# Redesigning a minibinder against a Calditrichota Rho termination factor-like protein

The surface covered by the binder was a largely helical stretch of a Rho termination factor-like N-terminal domain-containing protein from Calditrichota. It was rich in lysine and arginine, with leucine and proline exposed near a short loop between helices.

Target sequence: MAEYTFAELKKKNVSQLRAIAKEVGIDGSSQMNKEHVLEKICQTLHIDMHVHHEVVGVDKAAIKKQIRELKKERDQYLQDKKPEELRRVRRRIKKLKNKLRSATV

Starting minibinder, 89 residues: MNLLLFRMIRDGIDNLELWDRPFTDEEEDEMESVFKKALGPAGEDYFADFLILKNSIKNLSDEEKRKKIREFFKKYRKEIDRLEKVLLQ

Modelled complex:
Amino acid sequence: MAEYTFAELKKKNVSQLRAIAKEVGIDGSSQMNKEHVLEKICQTLHIDMHVHHEVVGVDKAAIKKQIRELKKERDQYLQDKKPEELRRVRRRIKKLKNKLRSATV
Amino acid sequence: MNLLLFRMIRDGIDNLELWDRPFTDEEEDEMESVFKKALGPAGEDYFADFLILKNSIKNLSDEEKRKKIREFFKKYRKEIDRLEKVLLQ
């Protein structure tokens, strides 16, 4: 039987996860996004996704660090009058803030 | 209602301190949401230009600040009118 941890599965791309899903007998994985197929694999193999919510706490620190670095870039783009770069980095900051908010339960 | 944005649009030329003070992250996010509500996805682009204007004038004389703000309001007159409409709702 395949021996996977949640951490190992999470590192894989969607194509790799779909291959694993076919190996373990999950139907319709070609219609699933990465998160959906990952969830199905974990359900089928009885891999506890909730234990890896403690890893979410580590991911929170990494997310906060990424936000700080992006804010430095944002300030530079603002000073350099680069509107497209400013817009993009502001979007990335918002996505990370939303991730952080969702991870705080 | 976003009172800070409303004041900057209606009274900002007569109250240059509104342009001189830094925004908090929350203030920026709330203002951007008004731009997006009024202008759709393009609102992010106009808000970026608004932020660049604010930063670019910070070291200018008051007279030159007023000139730059008036030029921005004239260039984006339709967008400013839509922002005012949304802010008054």
């Amino acid at each position: 039987m395949a021996e996977y941890t949640f951490a190992e599965l999470k590192k894989k791309n969607v194509s790799q996860l779909r291959a694993i899903a076919k190996e373990v007998g999950i139907d319709g994985s070609s219609q699933m996004n990465k998160e959906h197929v990952l969830e199905k694999i974990c359900q089928t193999l009885h891999i506890d996704m909730h234990v890896h919510h403690e890893v979410v706490g580590v991911d929170k620190a990494a997310i906060k660090k990424q936000i700080r670095e992006l804010k430095k870039e944002r300030d530079q783009y603002l000073q350099d009058k680069k509107p497209e770069e400013l817009r993009r980095v502001r979007r990335r900051i918002k996505k990370l803030k939303n991730k952080l908010r969702s991870a705080t339960v | 209602m976003n009172l800070l944005l409303f004041r900057m649009i209606r009274d900002g030329i007569d109250n240059l301190e509104l342009w001189d003070r830094p925004f908090t992250d929350e203030e920026e996010d709330e203002m951007e949401s008004v731009f997006k509500k009024a202008l759709g996805p393009a609102g992010e682009d106009y808000f970026a230009d608004f932020l660049i204007l604010k930063n670019s004038i910070k070291n200018l004389s008051d007279e030159e600040k007023r000139k730059k703000i008036r030029e921005f309001f004239k260039k984006y007159r339709k967008e400013i009118d839509r922002l005012e409409k949304v802010l008054l709702q």

None of these binders was made or assayed, and all structures and binding effects are predictions.

In the starting model, D25, E28, D29 and E32 on binder helix 3 formed salt bridges across target K71, R74, R90, K94 and K97. On binder helix 4, E44 and D45 paired with target R91 and R87, while F47, A48, L51, I52 and N55 lay against target L78, K81, P83, L86 and R90. Each candidate was built on and compared with the best design so far, here called the baseline.

## 1. Candidate D29Y, E32Y, F47E

D29Y, E32Y and F47E, compared with the starting baseline, were predicted to reduce affinity for the target. Binder D29 had paired with target K97 and E32 with R90 and K94, while F47 had rested against R90. The candidate could not be placed reliably and was dropped. The tyrosines removed complementary charge and the glutamate removed an aromatic surface, either of which could account for the decline.

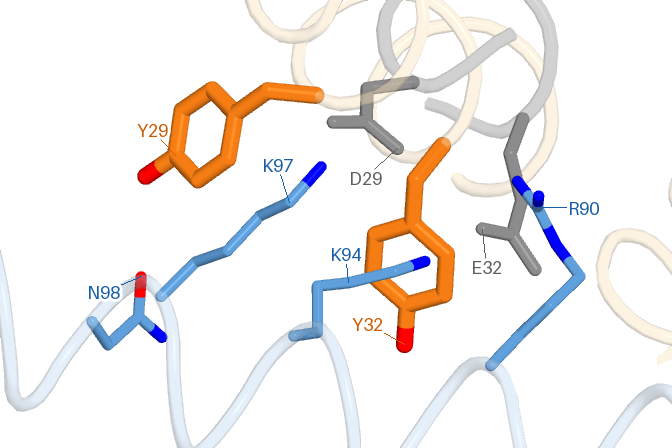
D29Y and E32Y near target R90, K94, K97 and N98, with old side chains in gray, new ones in orange and target residues in blue. In every panel, a dashed line is a polar contact in that particular model; the text follows the consensus of the predictions, so the two can differ.

## 2. Candidate D45N, L51I

The computed annotation for D45N with L51I was strongly affinity-reducing, and neither was kept. Binder D45 had formed a salt bridge with target R87, and L51 had lain against target L86 and R90. No dependable binding geometry emerged. Isoleucine branches closer to the backbone than leucine and may have fitted poorly, although its effect could not be separated from that of D45N.

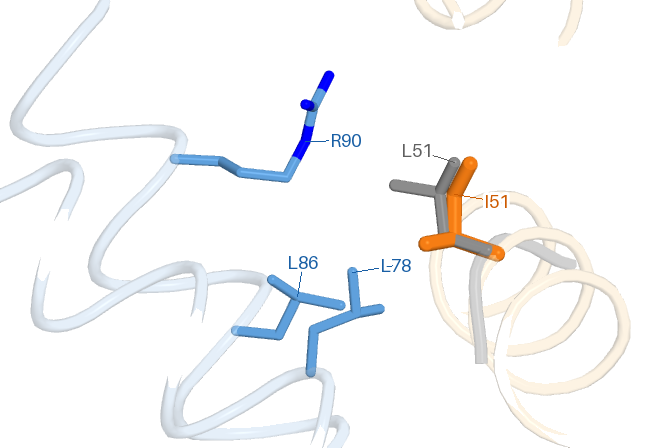
L51I, superimposed on the earlier design's pose, with target L78, L86 and R90.

## 3. Candidate S33E, A48D, I52F

With S33E, A48D and I52F on the binder, predicted affinity decreased, and the baseline stood. Binder S33 had made no lasting contact, but A48 and I52 had both touched target P83 and L86, with I52 also reaching K81. The new arrangement was uncertain. A carboxylate is costly to bury against nonpolar residues, and the larger phenylalanine may have crowded the same patch.

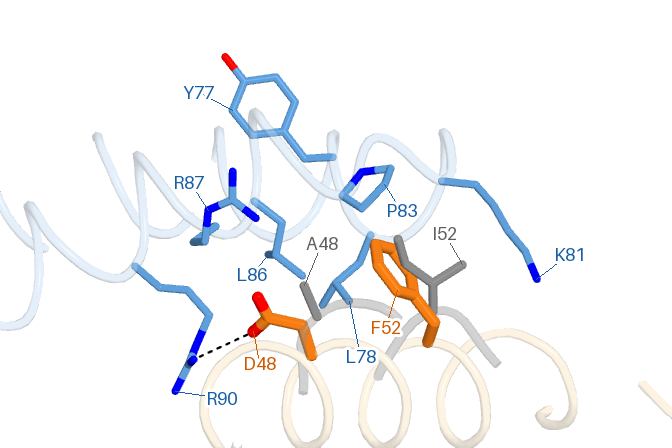
I52F and A48D among target Y77, L78, K81, P83, L86, R87 and R90.

## 4. Candidate A42K, F72Y

A42K and F72Y together were predicted to enhance affinity, and this candidate became the baseline. The positions, on binder helices 4 and 5, had no persistent contact with the target before or after mutation, so the contacts did not explain the gain.

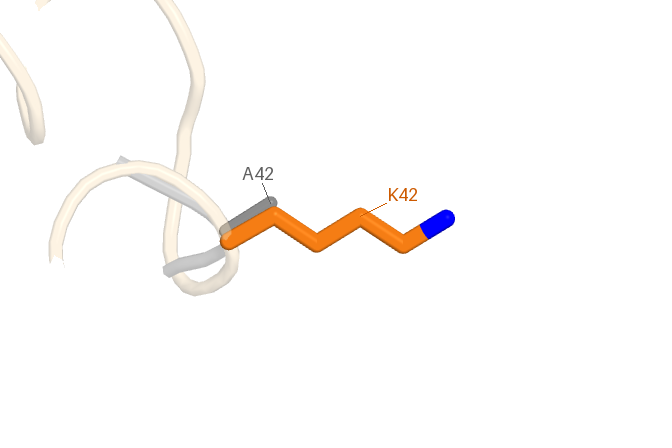
A42K, with no target residue near enough to be drawn.

## 5. Candidate D45S, I52V, N55Y

The prediction classed D45S, I52V and N55Y as jointly affinity-enhancing, and all were carried forward. Binder position 45 exchanged its salt bridge with target R87 for a hydrogen bond to target E84. V52 kept target K81 and P83 but no longer reached L86, while Y55 extended from target L78 to Q79. Elsewhere, binder A48 gained contact with target R87, and binder S56 with target K81.

The broad tyrosine ring and smaller valine may have let helix 4 settle more favorably around the target loop, but no mutation could be credited alone.

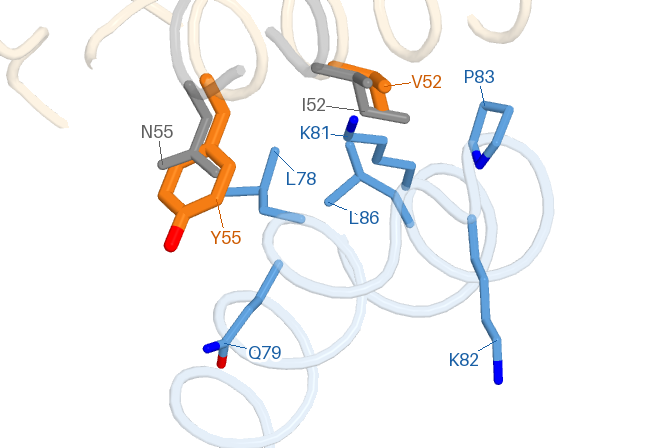
I52V and N55Y beside target L78, Q79, K81, K82, P83 and L86.

## 6. Candidate D25N, V52Q, Y55L

In the variant carrying D25N, V52Q and Y55L, modelled affinity fell far below the baseline. Binder D25 had paired with target K71, R74 and K97, V52 had touched K81 and P83, and Y55 had covered L78 and Q79. The candidate yielded no trustworthy complex and was discarded. Neutralizing the aspartate while altering the packing residues may have disturbed both contacting helices at once.

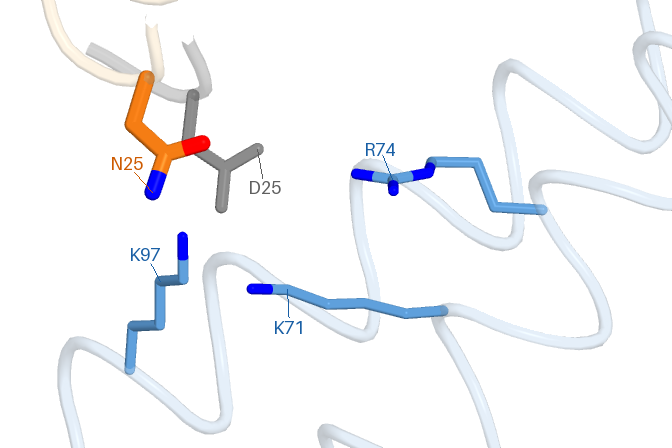
D25N, overlaid on the earlier design's pose, with target K71, R74 and K97.

## 7. Candidate D29K, A48L

D29K and A48L were predicted to reduce affinity sharply relative to the baseline, which was retained. There, binder D29 paired with target R90, and A48 sat against target P83, L86 and R87. The candidate's position was unresolved. Lysine would bring positive charge toward an arginine, and leucine might not fit where a methyl group had sufficed.

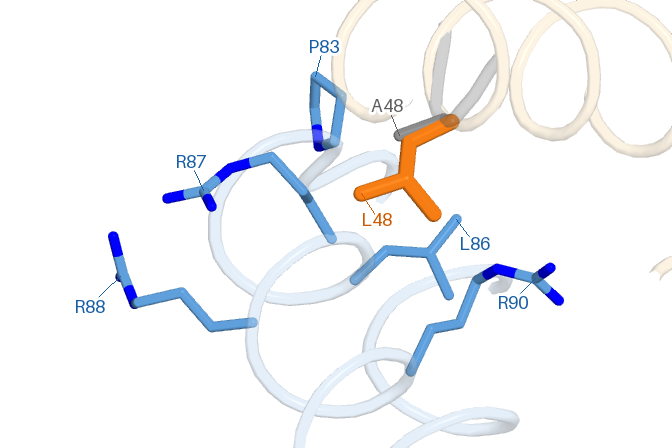
A48L, placed on the earlier design's pose, with target P83, L86, R87, R88 and R90.

## 8. Candidate D25Q, S45D, L51I

The computed annotation for D25Q, S45D and L51I was strongly affinity-reducing, and the set was rejected. No reliable model showed what became of the binder's contacts from D25 to target K71, R74 and K97, from S45 to target E84, or from L51 to target L86 and R90. Aspartate at 45 had been compatible with the starting interface, so the lost charge at 25 and altered branching at 51 were the likelier causes.

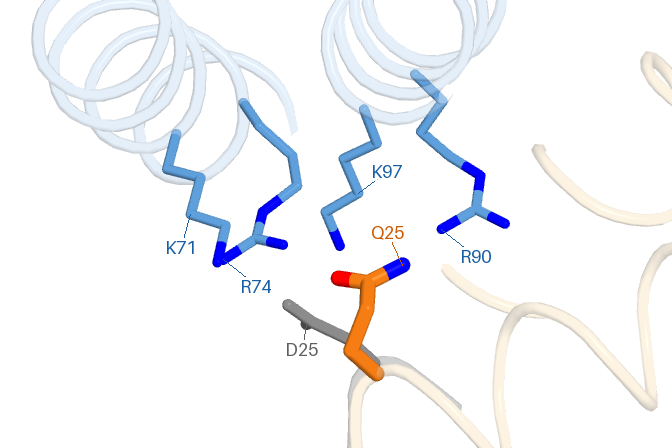
D25Q, superimposed on the earlier design's pose, with target K71, R74, R90 and K97.

## 9. Candidate M1G, P41G

With M1G and P41G on the binder, predicted affinity roughly matched the baseline, which stayed in place. Both positions lay in loops and formed no stable contact with the target in either design. Any flexibility added by glycine appeared to matter little.

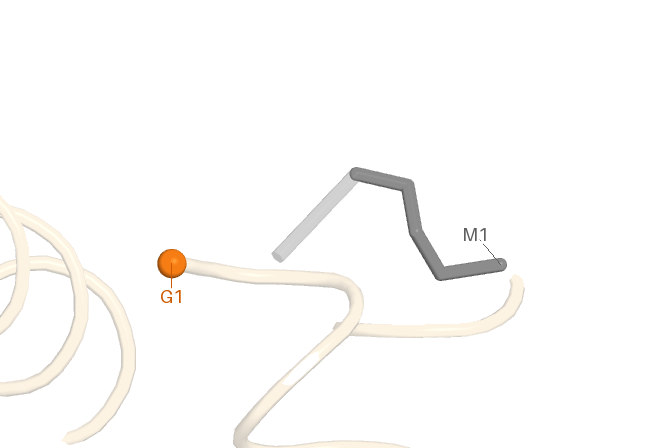
M1G, with the old binder laid onto the new pose and no target residue close enough to draw.

## 10. Candidate D25G, E28K, A48F

D25G, E28K and A48F, compared with the baseline, were predicted to reduce affinity greatly and were not adopted. Binder D25 had engaged target K71, R74 and K97, E28 had paired with R90, and A48 had nestled against P83, L86 and R87. The new contacts could not be established. Removing one acid and reversing another probably weakened electrostatic attraction, while phenylalanine again put bulk where space seemed limited.

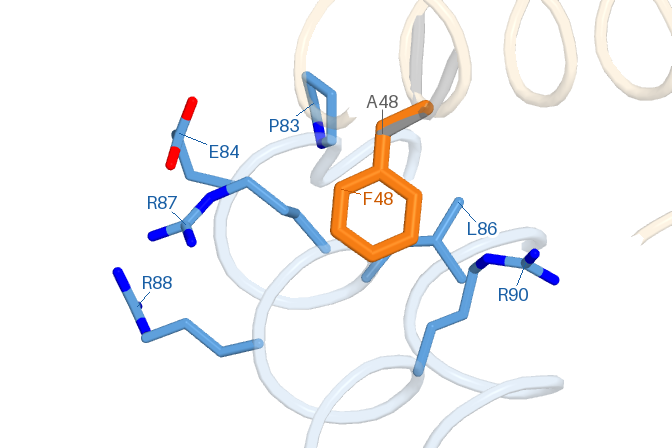
A48F, overlaid on the earlier design's pose, with target P83, E84, L86, R87, R88 and R90.

## 11. Candidate S45K, D49M

The prediction classed S45K with D49M as approximately affinity-neutral, leaving the baseline unchanged. Binder K45 gave up the serine's hydrogen bond to target E84 and only grazed target R87, while M49 leaned on target P83 as the aspartate had. The hydrogen bond therefore seemed dispensable, unless methionine compensated for its loss.

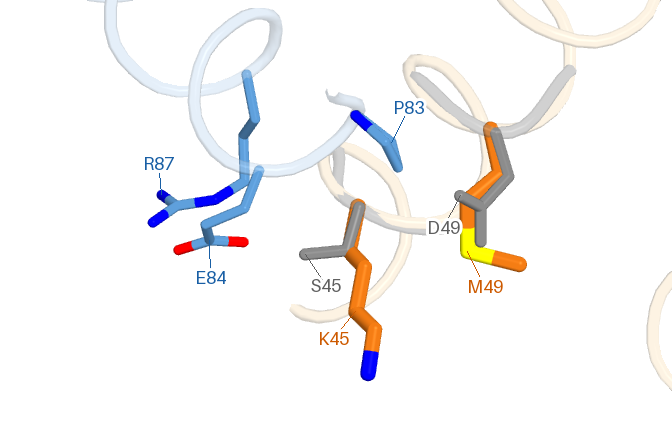
S45K and D49M near target P83, E84 and R87.

## 12. Candidate L53F

In the L53F variant, predicted affinity increased relative to the baseline, and the mutation was kept. The gain belonged to this change alone, yet neither side chain at this helix 4 position consistently touched the target. Phenylalanine may have improved packing within the binder, but the interface contacts offered no explanation.

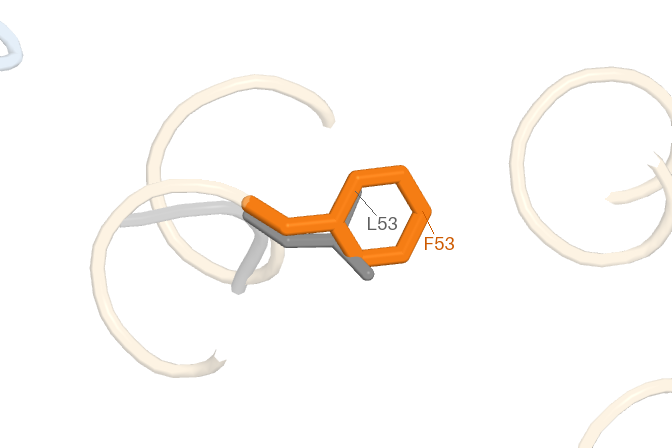
L53F, with no target residue within drawing range.

## 13. Candidate D25R, D29L, E32G

D25R, D29L and E32G were predicted to reduce affinity severely, so the baseline remained. The replaced binder acids had formed salt bridges along the target: D25 with K71, R74 and K97, D29 with R90, and E32 with R90 and K94. No convincing complex was obtained. Helix 3 had lost much of its negative charge, and the added arginine was probably repelled by the basic surface opposite.

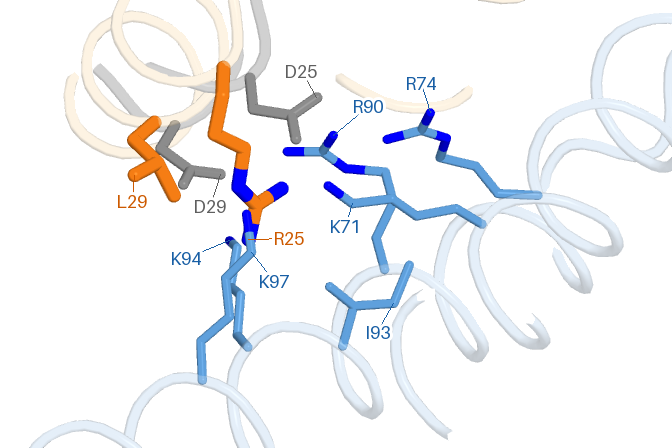
D25R and D29L, placed on the earlier design's pose, with target K71, R74, R90, I93, K94 and K97.

## 14. Candidate E44K, V52S

The computed annotation for E44K with V52S was strongly affinity-reducing, and both were discarded. Binder E44 had lain along target R87 and paired with R91, while V52 had touched target K81 and P83. The candidate's orientation was uncertain, but charge reversal beside the arginines and loss of nonpolar surface beside the proline were both plausible penalties.

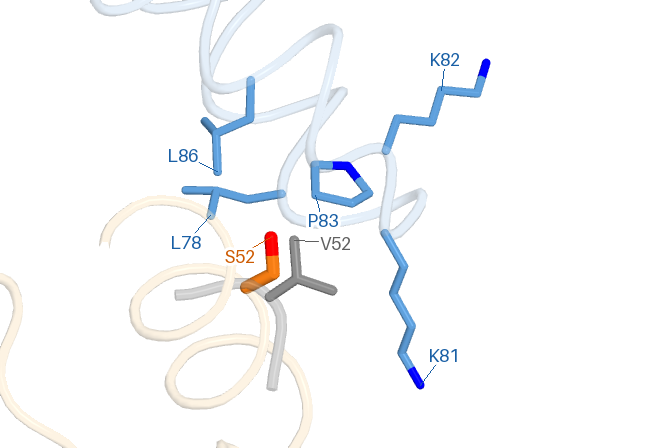
V52S beside target L78, K81, K82, P83 and L86.

## 15. Candidate E84I

With E84I on the binder, modelled affinity was about level with the baseline, and the mutation was not retained. Neither glutamate nor isoleucine at this helix 5 position maintained contact with the target, consistent with so large a chemical change having little effect.

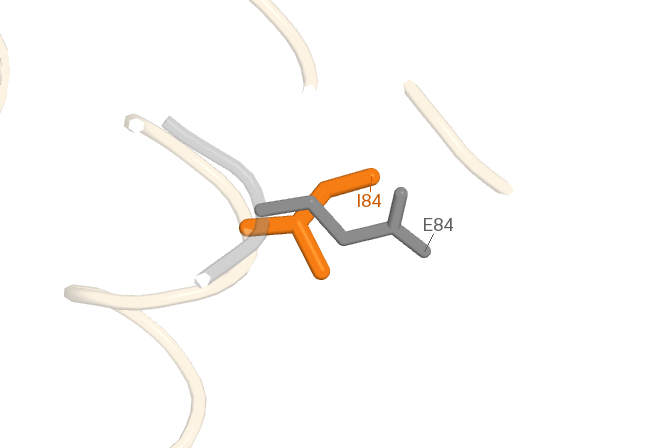
Binder mutation E84I, with no target residue near enough to show.

## 16. Candidate K36E, P41G, D49I

K36E, P41G and D49I were together predicted to enhance affinity, giving a new baseline. Binder K36 had lacked a stable partner, whereas E36 formed a salt bridge with target K94, which binder E44 now also reached. I49 rested against target P83, which the aspartate had only brushed in the preceding baseline. G41, like the proline, made no lasting contact.

Since P41G had appeared in a neutral candidate, the extended acidic face of helix 3 and the nonpolar contact at 49 were the likelier contributors, though neither was isolated.

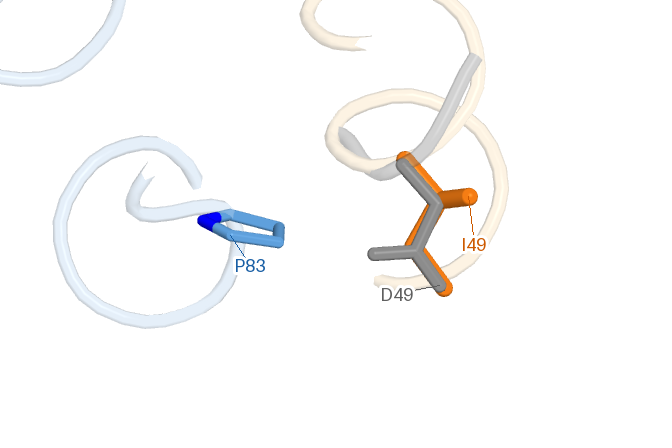
D49I next to target P83.

## 17. Candidate E28L, Y55L

The prediction classed E28L with Y55L as affinity-reducing, and the baseline held. Binder L28 scarcely reached target R90, where glutamate had formed a salt bridge. L55 still covered target L78 and Q79 and added K81. Elsewhere, binder E32 lost its bridge to target K94, I49 its contact with P83, and S56 its contact with K81. These scattered losses suggested a shift in how the binder sat, which either mutation could have caused.

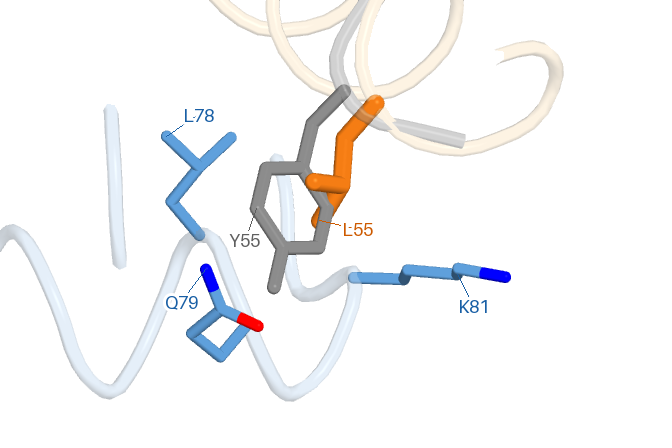
Y55L beside target L78, Q79 and K81.

## 18. Candidate D29N, F47R, L51V

In the variant carrying D29N, F47R and L51V, predicted affinity dropped far below the baseline, and the set was rejected. Each replaced binder residue had touched target R90: D29 through a salt bridge, and F47 and L51 through packing. D29 had also paired with target K97, and L51 had met L86. The candidate could not be positioned with confidence. The mutations probably dismantled the surroundings of R90 by removing a countercharge, adding a like charge and shortening a nonpolar neighbor.

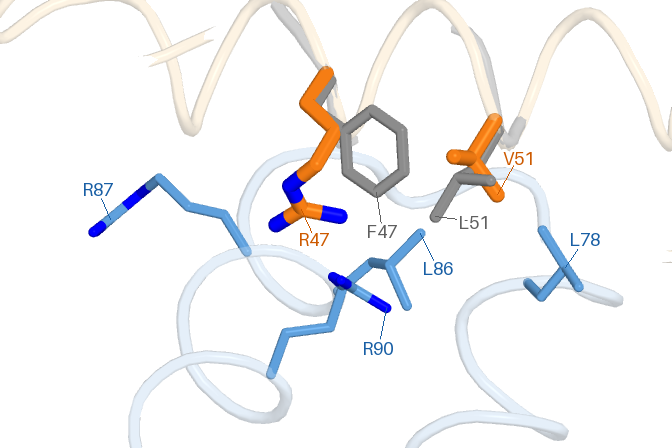
F47R and L51V, superimposed on the earlier design's pose, with target L78, L86, R87 and R90.

## The resulting design and the target's preferences

The best design was candidate 16, which carried K36E, P41G, A42K, D45S, D49I, I52V, L53F, N55Y and F72Y. Its predicted affinity was far better than that of the starting binder, and its interface was modelled with confidence.

Final sequence: MNLLLFRMIRDGIDNLELWDRPFTDEEEDEMESVFEKALGGKGESYFAIFLVFKYSIKNLSDEEKRKKIREYFKKYRKEIDRLEKVLLQ

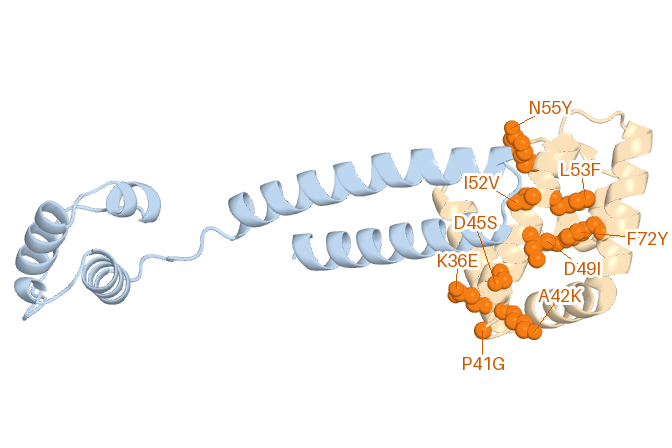
The final complex, with the target in pale blue, the binder in pale orange and side chains that differ from the start as orange spheres.

The predictions favored an acidic binder face opposite the target's lysines and arginines. In the final model, binder D25 paired with target K71 and R74, while E28, D29 and E32 converged on target R90, with D29 also reaching K97. Binder E32, E36 and E44 shared target K94, and E44 also engaged R91.

Along binder helix 4, they favored closely fitted, mostly nonpolar side chains: phenylalanine at 47 and leucine at 51 against target R90, a small alanine at 48 against P83, L86 and R87, isoleucine at 49 and valine at 52 around P83, and tyrosine at 55 over L78 and Q79. Binder position 45 appeared more permissive. L53F and the A42K and F72Y pair helped without lasting target contacts.

Every unfavorable candidate combined mutations, so the individual cautions remain inferences. The predictions argued against neutralizing or reversing the binder's acids at 25, 28, 29, 32 and 44, placing charge at 47, adding bulk or charge at 48, using β-branched residues at 51, and making 52 polar or aromatic.